The target was a dynein light chain from Ascaridoidea, a group of roundworms. Its binding site lay mostly along β-strands, with a neighbouring helix and loops at the margins.

Target sequence: MEQKLRVSLTVSKMTSDMEQDAIACAKIAAVKYQSKSDIAAYVREQFDKRYMPRWHCIVADDFGYSVVPDPMNYICFELGSYGVLLFKSG

The starting design was a 91-residue minibinder: MPKPEDVISIIAIDKDEKGNVTVYFLWIYKDGREPGIIPVDVKNAKEKLEELAKEVSKEVLEIYLKMLKEHVEKWPQLKEIIEELEKVIAS

In silico complex, binder last:
């Protein structure tokens, strides 16, 4: 049975290709895993492999952000009931 | 001590199955060093917010306070964390 997962982009400082990869990785993880920490780990691991370390991923119910603009590789989006934050250090 | 221009400041808000709310205070360094994170709930707010105040500048604490206030209508449990953060900033 296909489940509809809503995706809503909140903020992005990534290329369009990287945004689509982040969303796709999170969708795959949400199908495979139930825990927020397992979803976060999968997405982080995929990005470490595809875009070179060091990536970090947090999955939570909501986020608040600084409004200061800044060139950095990060994305925050909603996937169903989860918020996903993915960013690179370095 | 990071100042606002040094980091991206983020709060993450999570509620467990029992309804307990945790706020994760995150700071992501622009120069690529390891990010910081401190989890805070109502029970440990005083201790953890004092710890947070040792890790980031007062200006960053003010940014966190603003973000908490922007979310308090949706997350009423934040009220006690906001009050404690105000005390830490004032001290």
């Amino acid at each position: 049975m296909e489940q509809k997962l809503r995706v809503s982009l909140t903020v992005s400082k990534m290329t369009s290709d990287m945004e689509q990869d982040a969303i796709a990785c999170a969708k795959i993880a949400a199908v495979k895993y139930q825990s927020k920490s397992d979803i976060a780990a999968y997405v982080r691991e995929q990005f470490d492999k595809r875009y070179m370390p060091r990536w970090h991923c947090i999955v939570a119910d909501d986020f608040g952000y600084s409004v200061v603009p800044d060139p950095m590789n990060y994305i925050c989006f909603e996937l169903g009931s989860y918020g996903v934050l993915l960013f690179k250090s370095g | 001590m990071p100042k606002p221009e040094d980091v991206i400041s983020i709060i993450a808000i999570d509620k467990d199955e029992k309804g307990n709310v945790t706020v994760y205070f995150l700071w992501i360094y622009k120069d690529g060093r390891e990010p910081g994170i401190i989890p805070v709930d109502v029970k440990n707010a005083k201790e953890k917010l004092e710890e947070l105040a040792k890790e980031v500048s007062k200006e960053v604490l003010e940014i966190y306070l603003k973000m908490l206030k922007e979310h308090v209508e949706k997350w009423p449990q934040l009220k006690e964390i906001i009050e404690e953060l105000e005390k830490v900033i004032a001290s």

The binder's first strand paired with the target's backbone from D61 to S66, while its second strand, second helix and loops covered the surface alongside. All structures and binding effects described here were predicted by computer, and none was measured. Each trial made substitutions in the parent, the best binder so far, and was compared with it.

Trial 1 combined I11→Y and M67→W. I11, in the first strand, shared a backbone hydrogen bond with target G64, and M67, in the second helix, rested against target G64 and Y65. The pair seemed, in the models, to diminish affinity. Y11 kept the bond and W67 also reached target S66, but binder H71 lost its hydrogen bond to target F63. Two large rings may have crowded the strand edge.

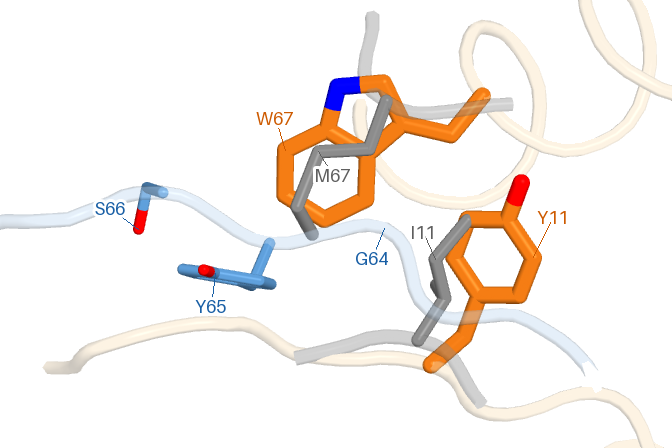
I11→Y and M67→W beside target G64, Y65 and S66, with old side chains gray, new ones orange and target residues blue. In every panel, a dashed line is a polar contact in that particular model; the text follows the consensus of the predictions, so the two can differ.

Trial 2 made I8→V and H71→F. I8, in the first strand, touched target M72 and Y74, while H71, in the second helix, hydrogen-bonded to the target's F63 backbone. The variant was predicted to be neither stronger nor weaker than the parent. V8 met target P69, and F71 lay along target D62, F63 and G64, perhaps replacing the hydrogen bond with packing.

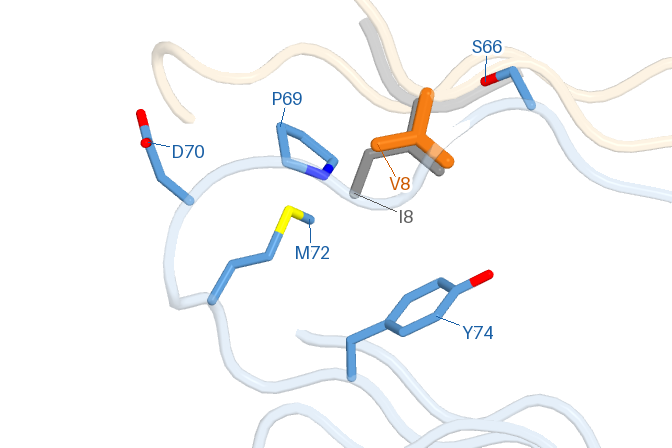
I8→V near target P69, M72 and Y74.

Trial 3 made I10→L and R33→Y. I10, in the first strand, contacted target Y65 and L85, and loop residue R33 grazed target S89. Introducing them was expected to leave binding about intact. L10 kept only Y65, and Y33 stayed peripheral, suggesting some latitude at both positions.

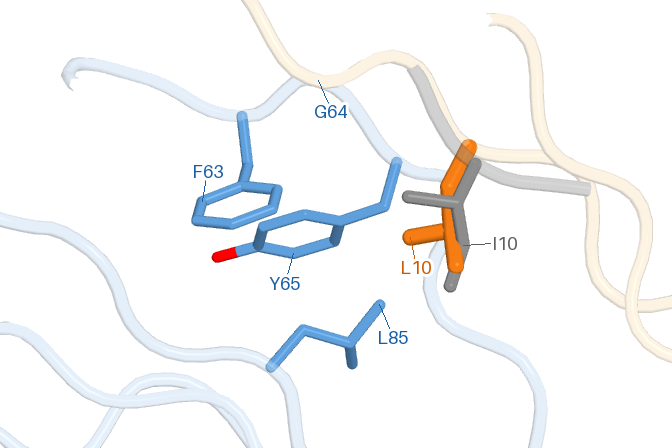
I10→L near target F63, Y65 and L85.

Trial 4 made I8→A, at the residue touching target M72 and Y74, and M67→N, at the one against target G64 and Y65. The computed result was a binder likely tighter than the parent, and it became the new parent. A8 sat against target V68, while N67 stayed on G64 and hydrogen-bonded to the Y65 backbone. An amide can satisfy an exposed backbone group as methionine cannot, though the trial did not separate this from the smaller residue at 8.

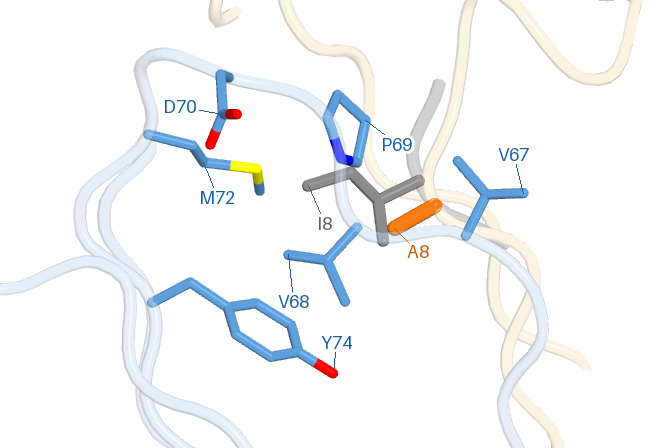
I8→A near target V68, M72 and Y74.

Trial 5 made A8→Y and L26→I. A8 touched target V68, and L26, in the second strand, touched target I58. The variant was predicted to be less able to bind. I26 kept its partner, and Y8 spread across the target from V67 to P71, bonding to the D70 backbone. However, binder D14 and N67 lost hydrogen bonds, and binder K30 left target P69. Accommodating the ring may have disturbed the wider fit.

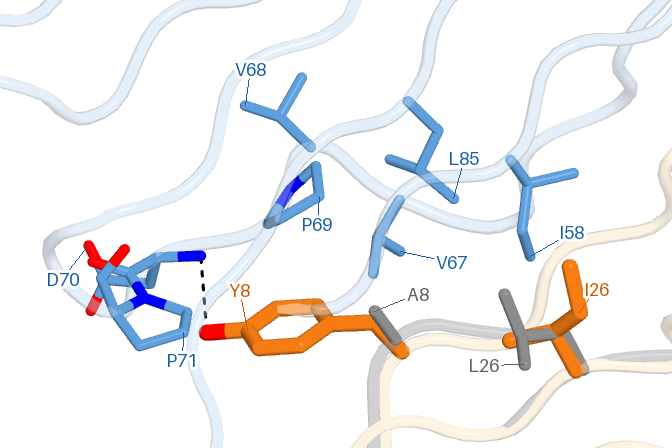
A8→Y and L26→I with target I58 and the stretch from V67 to P71.

Trial 6 altered the binder by A8→E, next to target V68, and I28→T, where the second strand covered target M72 and F87. Its modelled grip loosened. E8 touched target P69 and bonded to the D70 backbone, while T28 kept only F87. An acid near D70 and a polar residue on a hydrophobic patch were both plausible costs.

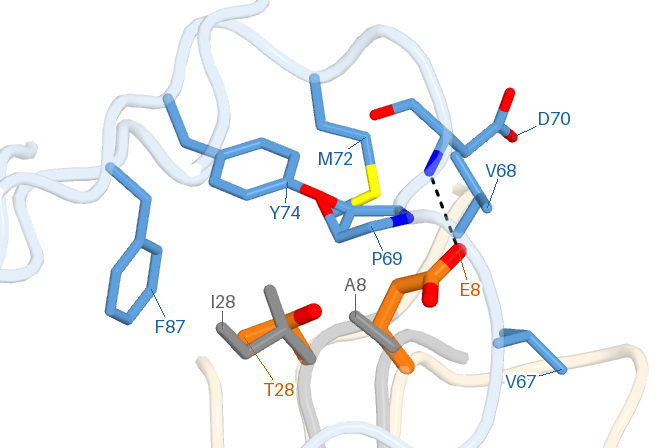
A8→E and I28→T near target P69, D70, M72 and F87.

Trial 7 made I13→L and K15→R in the first strand. I13 paired its backbone with target D61 and D62, and the backbone of K15 bonded to D61. Predicted affinity seemed essentially unchanged. These bonds survived, as suits contacts made by the main chain, although binder N67 lost its bond to target Y65.

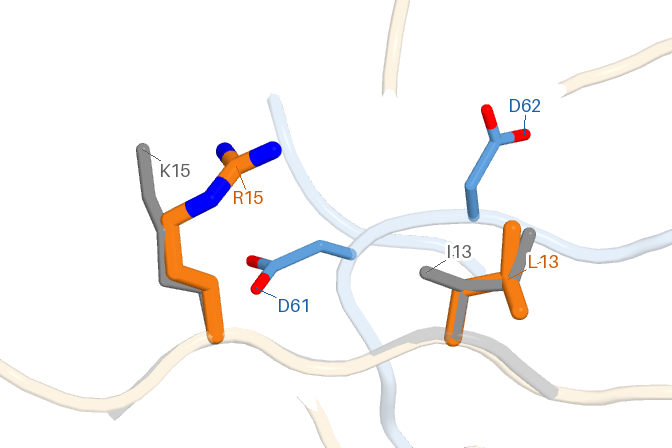
I13→L and K15→R beside target D61 and D62.

Trial 8 made A8→N and S9→A. A8 touched target V68, while S9 only brushed target G64 to S66 in this comparison. The variant was computed to bind about as well as the parent. N8 shifted to target P69 and A9 remained marginal. Binder I28, K30 and N67 lost contacts, so the contacts alone did not explain the tie.

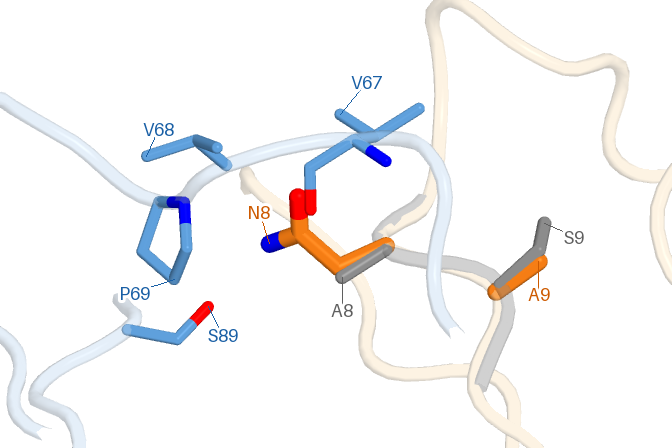
A8→N and S9→A near target V68 and P69, with the old binder laid onto the new pose.

Trial 9 paired A8→Y, beside target V68, with R33→N, at the loop residue skimming target S89. Introducing these was predicted to lower binding. Y8 met target P69 and M72, N33 had no steady partner, and binder K30 again left P69. Both variants carrying Y8 had now fallen behind, which suggested, without isolating it, that the ring was too bulky.

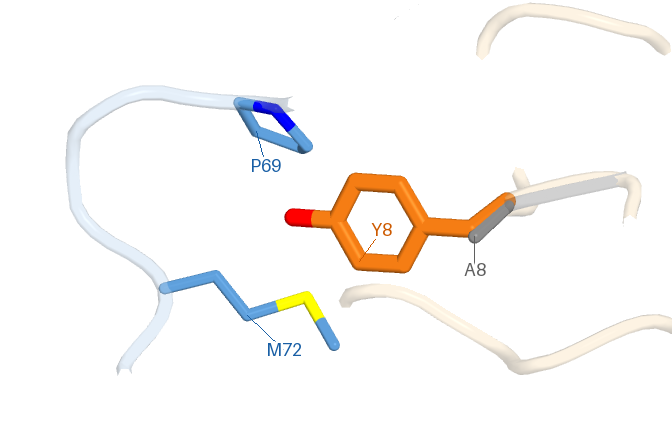
A8→Y near target P69 and M72, with the old binder laid onto the new pose.

Trial 10 made V7→K and I11→H in the first strand. V7 grazed target P69, and I11 lay against target G64. The computed outcome was a binder likely far looser than the parent. K7 paired its backbone with target V68 and H11 added a hydrogen bond to G64, but binder D14, I28 and K30 lost packing against target K36, M72 and P69, respectively. Both substitutions removed β-branched residues, which favor strands, and this may have outweighed the new bonds.

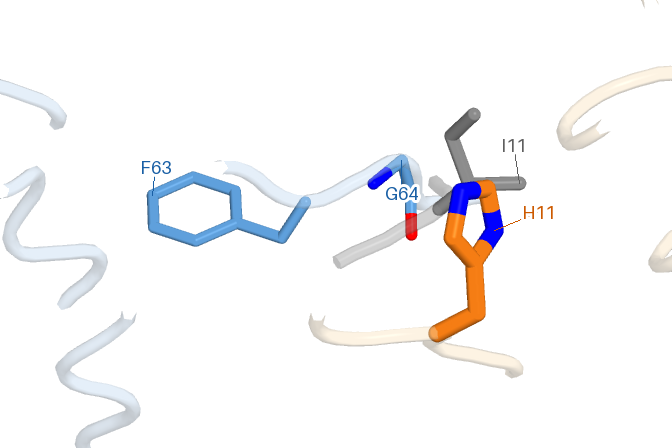
I11→H beside target F63 and G64.

Trial 11 made I10→V and W75→Y. I10 touched target Y65, Y74 and L85, while loop residue W75 lay against target D61 and D62 and hydrogen-bonded to D62. The variant was predicted to be better able to bind, and both substitutions were carried forward. V10 kept only Y74, and Y75 retained the packing and bond at D62. Binder A8 gained contact with target Y74, and binder H71 traded its F63 bond for contact with D62. Slightly smaller side chains may have let the surfaces settle together.

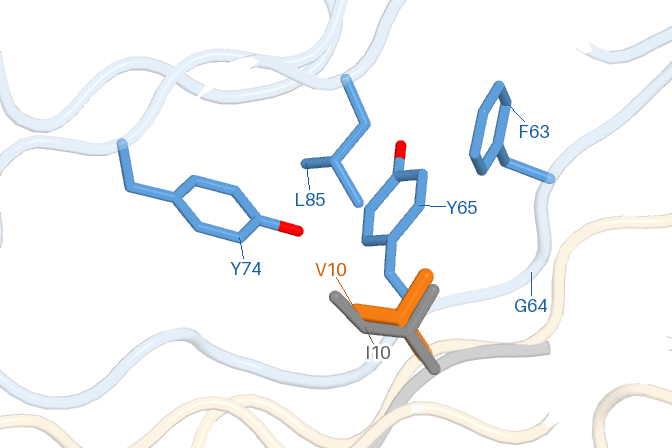
I10→V near target Y65, Y74 and L85.

Trial 12 altered the binder by A8→S and K30→L. A8 now touched target V68, M72 and Y74, and loop residue K30 touched target P69. The modelled grip stayed about as it was. S8 bonded to the target's V68 backbone and L30 leaned on V68, while binder G32 lost its pairing with target G90. Gains and losses apparently balanced.

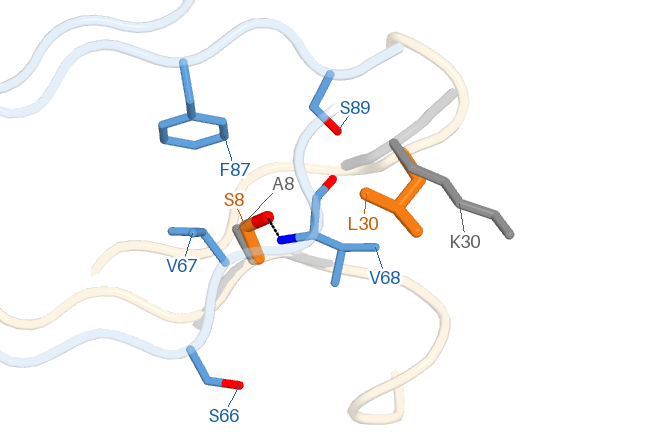
A8→S and K30→L near target V67, V68 and F87, with the old binder laid onto the new pose.

Trial 13 made P35→S and Y75→N. P35, in a loop, sat against target H56 and F87, and Y75 bonded to target D62. The pair seemed to diminish predicted affinity greatly. Both new residues hardly reached the target, and binder E34 lost its salt bridge to target R54. Proline had probably both covered the aromatic patch and held the loop in shape, while asparagine looked too short to replace tyrosine.

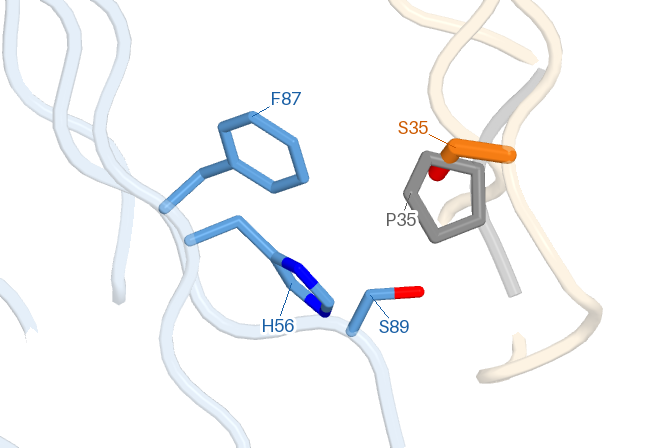
P35→S near target H56, F87 and S89.

Trial 14 made S9→G and Y75→A. Here S9 paired its backbone with target S66, and Y75 engaged target D62. The variant was computed to be a weaker binder than the parent. G9 kept the pairing, but A75 had no steady contact. Losing the D62 bond was a likely cost, though glycine may also have made the strand too flexible.

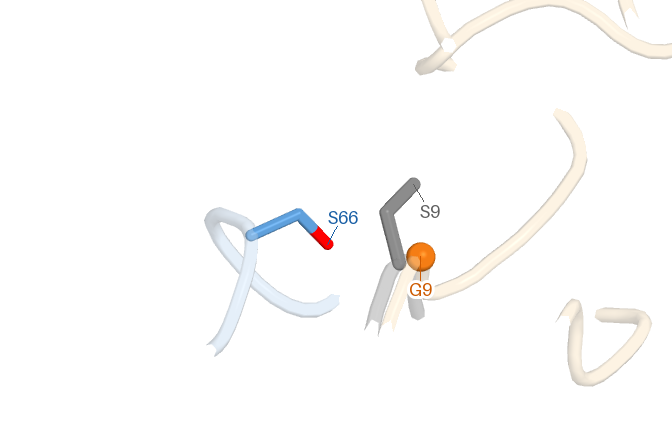
S9→G beside target S66.

Trial 15 made Y24→R in the second strand and E70→K in the second helix. Neither original residue had a steady target contact. Introducing the pair was predicted to raise binding, and the variant became the parent. R24 hydrogen-bonded to the target's V59 backbone, while K70 still had no steady partner. Binder V10 now touched target F63, and binder H71 regained its bond there. Arginine's reach may have helped, as may the added positive charge facing a site containing D61 and D62.

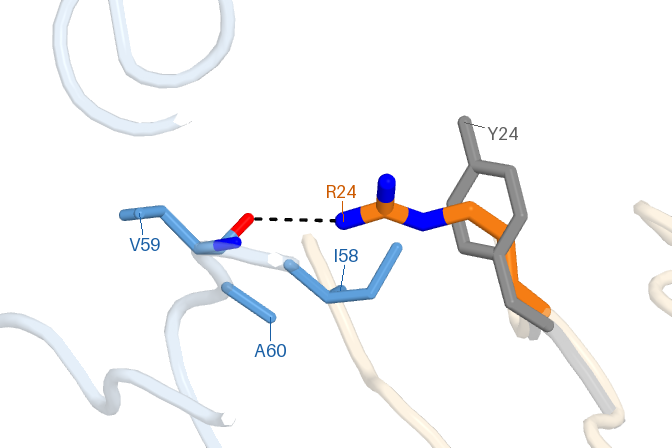
Y24→R near target I58, V59 and A60.

Trial 16 made I11→V and K15→V, at residues whose backbones bonded to target G64 and D61. The computed verdict was a binder likely looser than the parent. Both bonds persisted, but binder A8 left target Y74 and binder I63 left target S66. Valine may have covered G64 less fully, or losing a positive charge near D61 may have mattered.

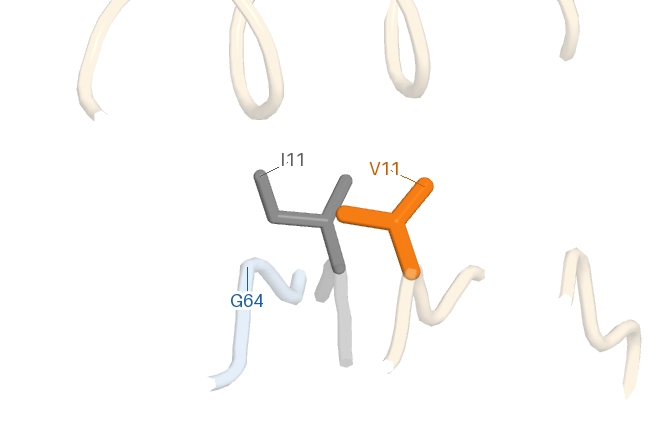
I11→V beside target G64.

The best design came from trial 15 and carried I8→A, I10→V, Y24→R, M67→N, E70→K and W75→Y. It was predicted to bind far better than the start, with a confidently modelled interface.

Final sequence: MPKPEDVASVIAIDKDEKGNVTVRFLWIYKDGREPGIIPVDVKNAKEKLEELAKEVSKEVLEIYLKNLKKHVEKYPQLKEIIEELEKVIAS

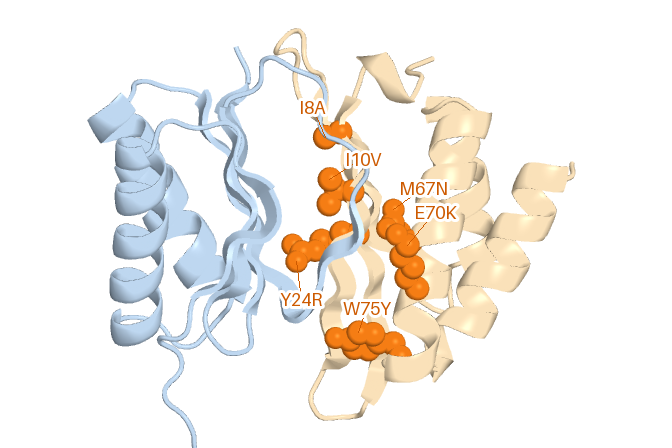
The final complex, with the target pale blue, the binder pale orange and side chains that differ from the start as orange spheres.

Taken together, the predictions favored a binder whose positions 9 to 15 followed the target strand from S66 to D61, with a small residue at 8, valine at 10 and isoleucine at 11. The best design covered target I58, M72, F87 and H56 with nonpolar L26, I28 and P35. It offered the target's backbone hydrogen bonds from R24, N67 and H71, met target D62 with Y75 and K74, and paired D14 and E34 with target K36 and R54. Because substitutions came in pairs, individual preferences remained inferences. The predictions argued against tyrosine or glutamate at 8, tryptophan at 67, replacing I11, small polar residues at 28 or 35, and a side chain at 75 too short to engage target D62.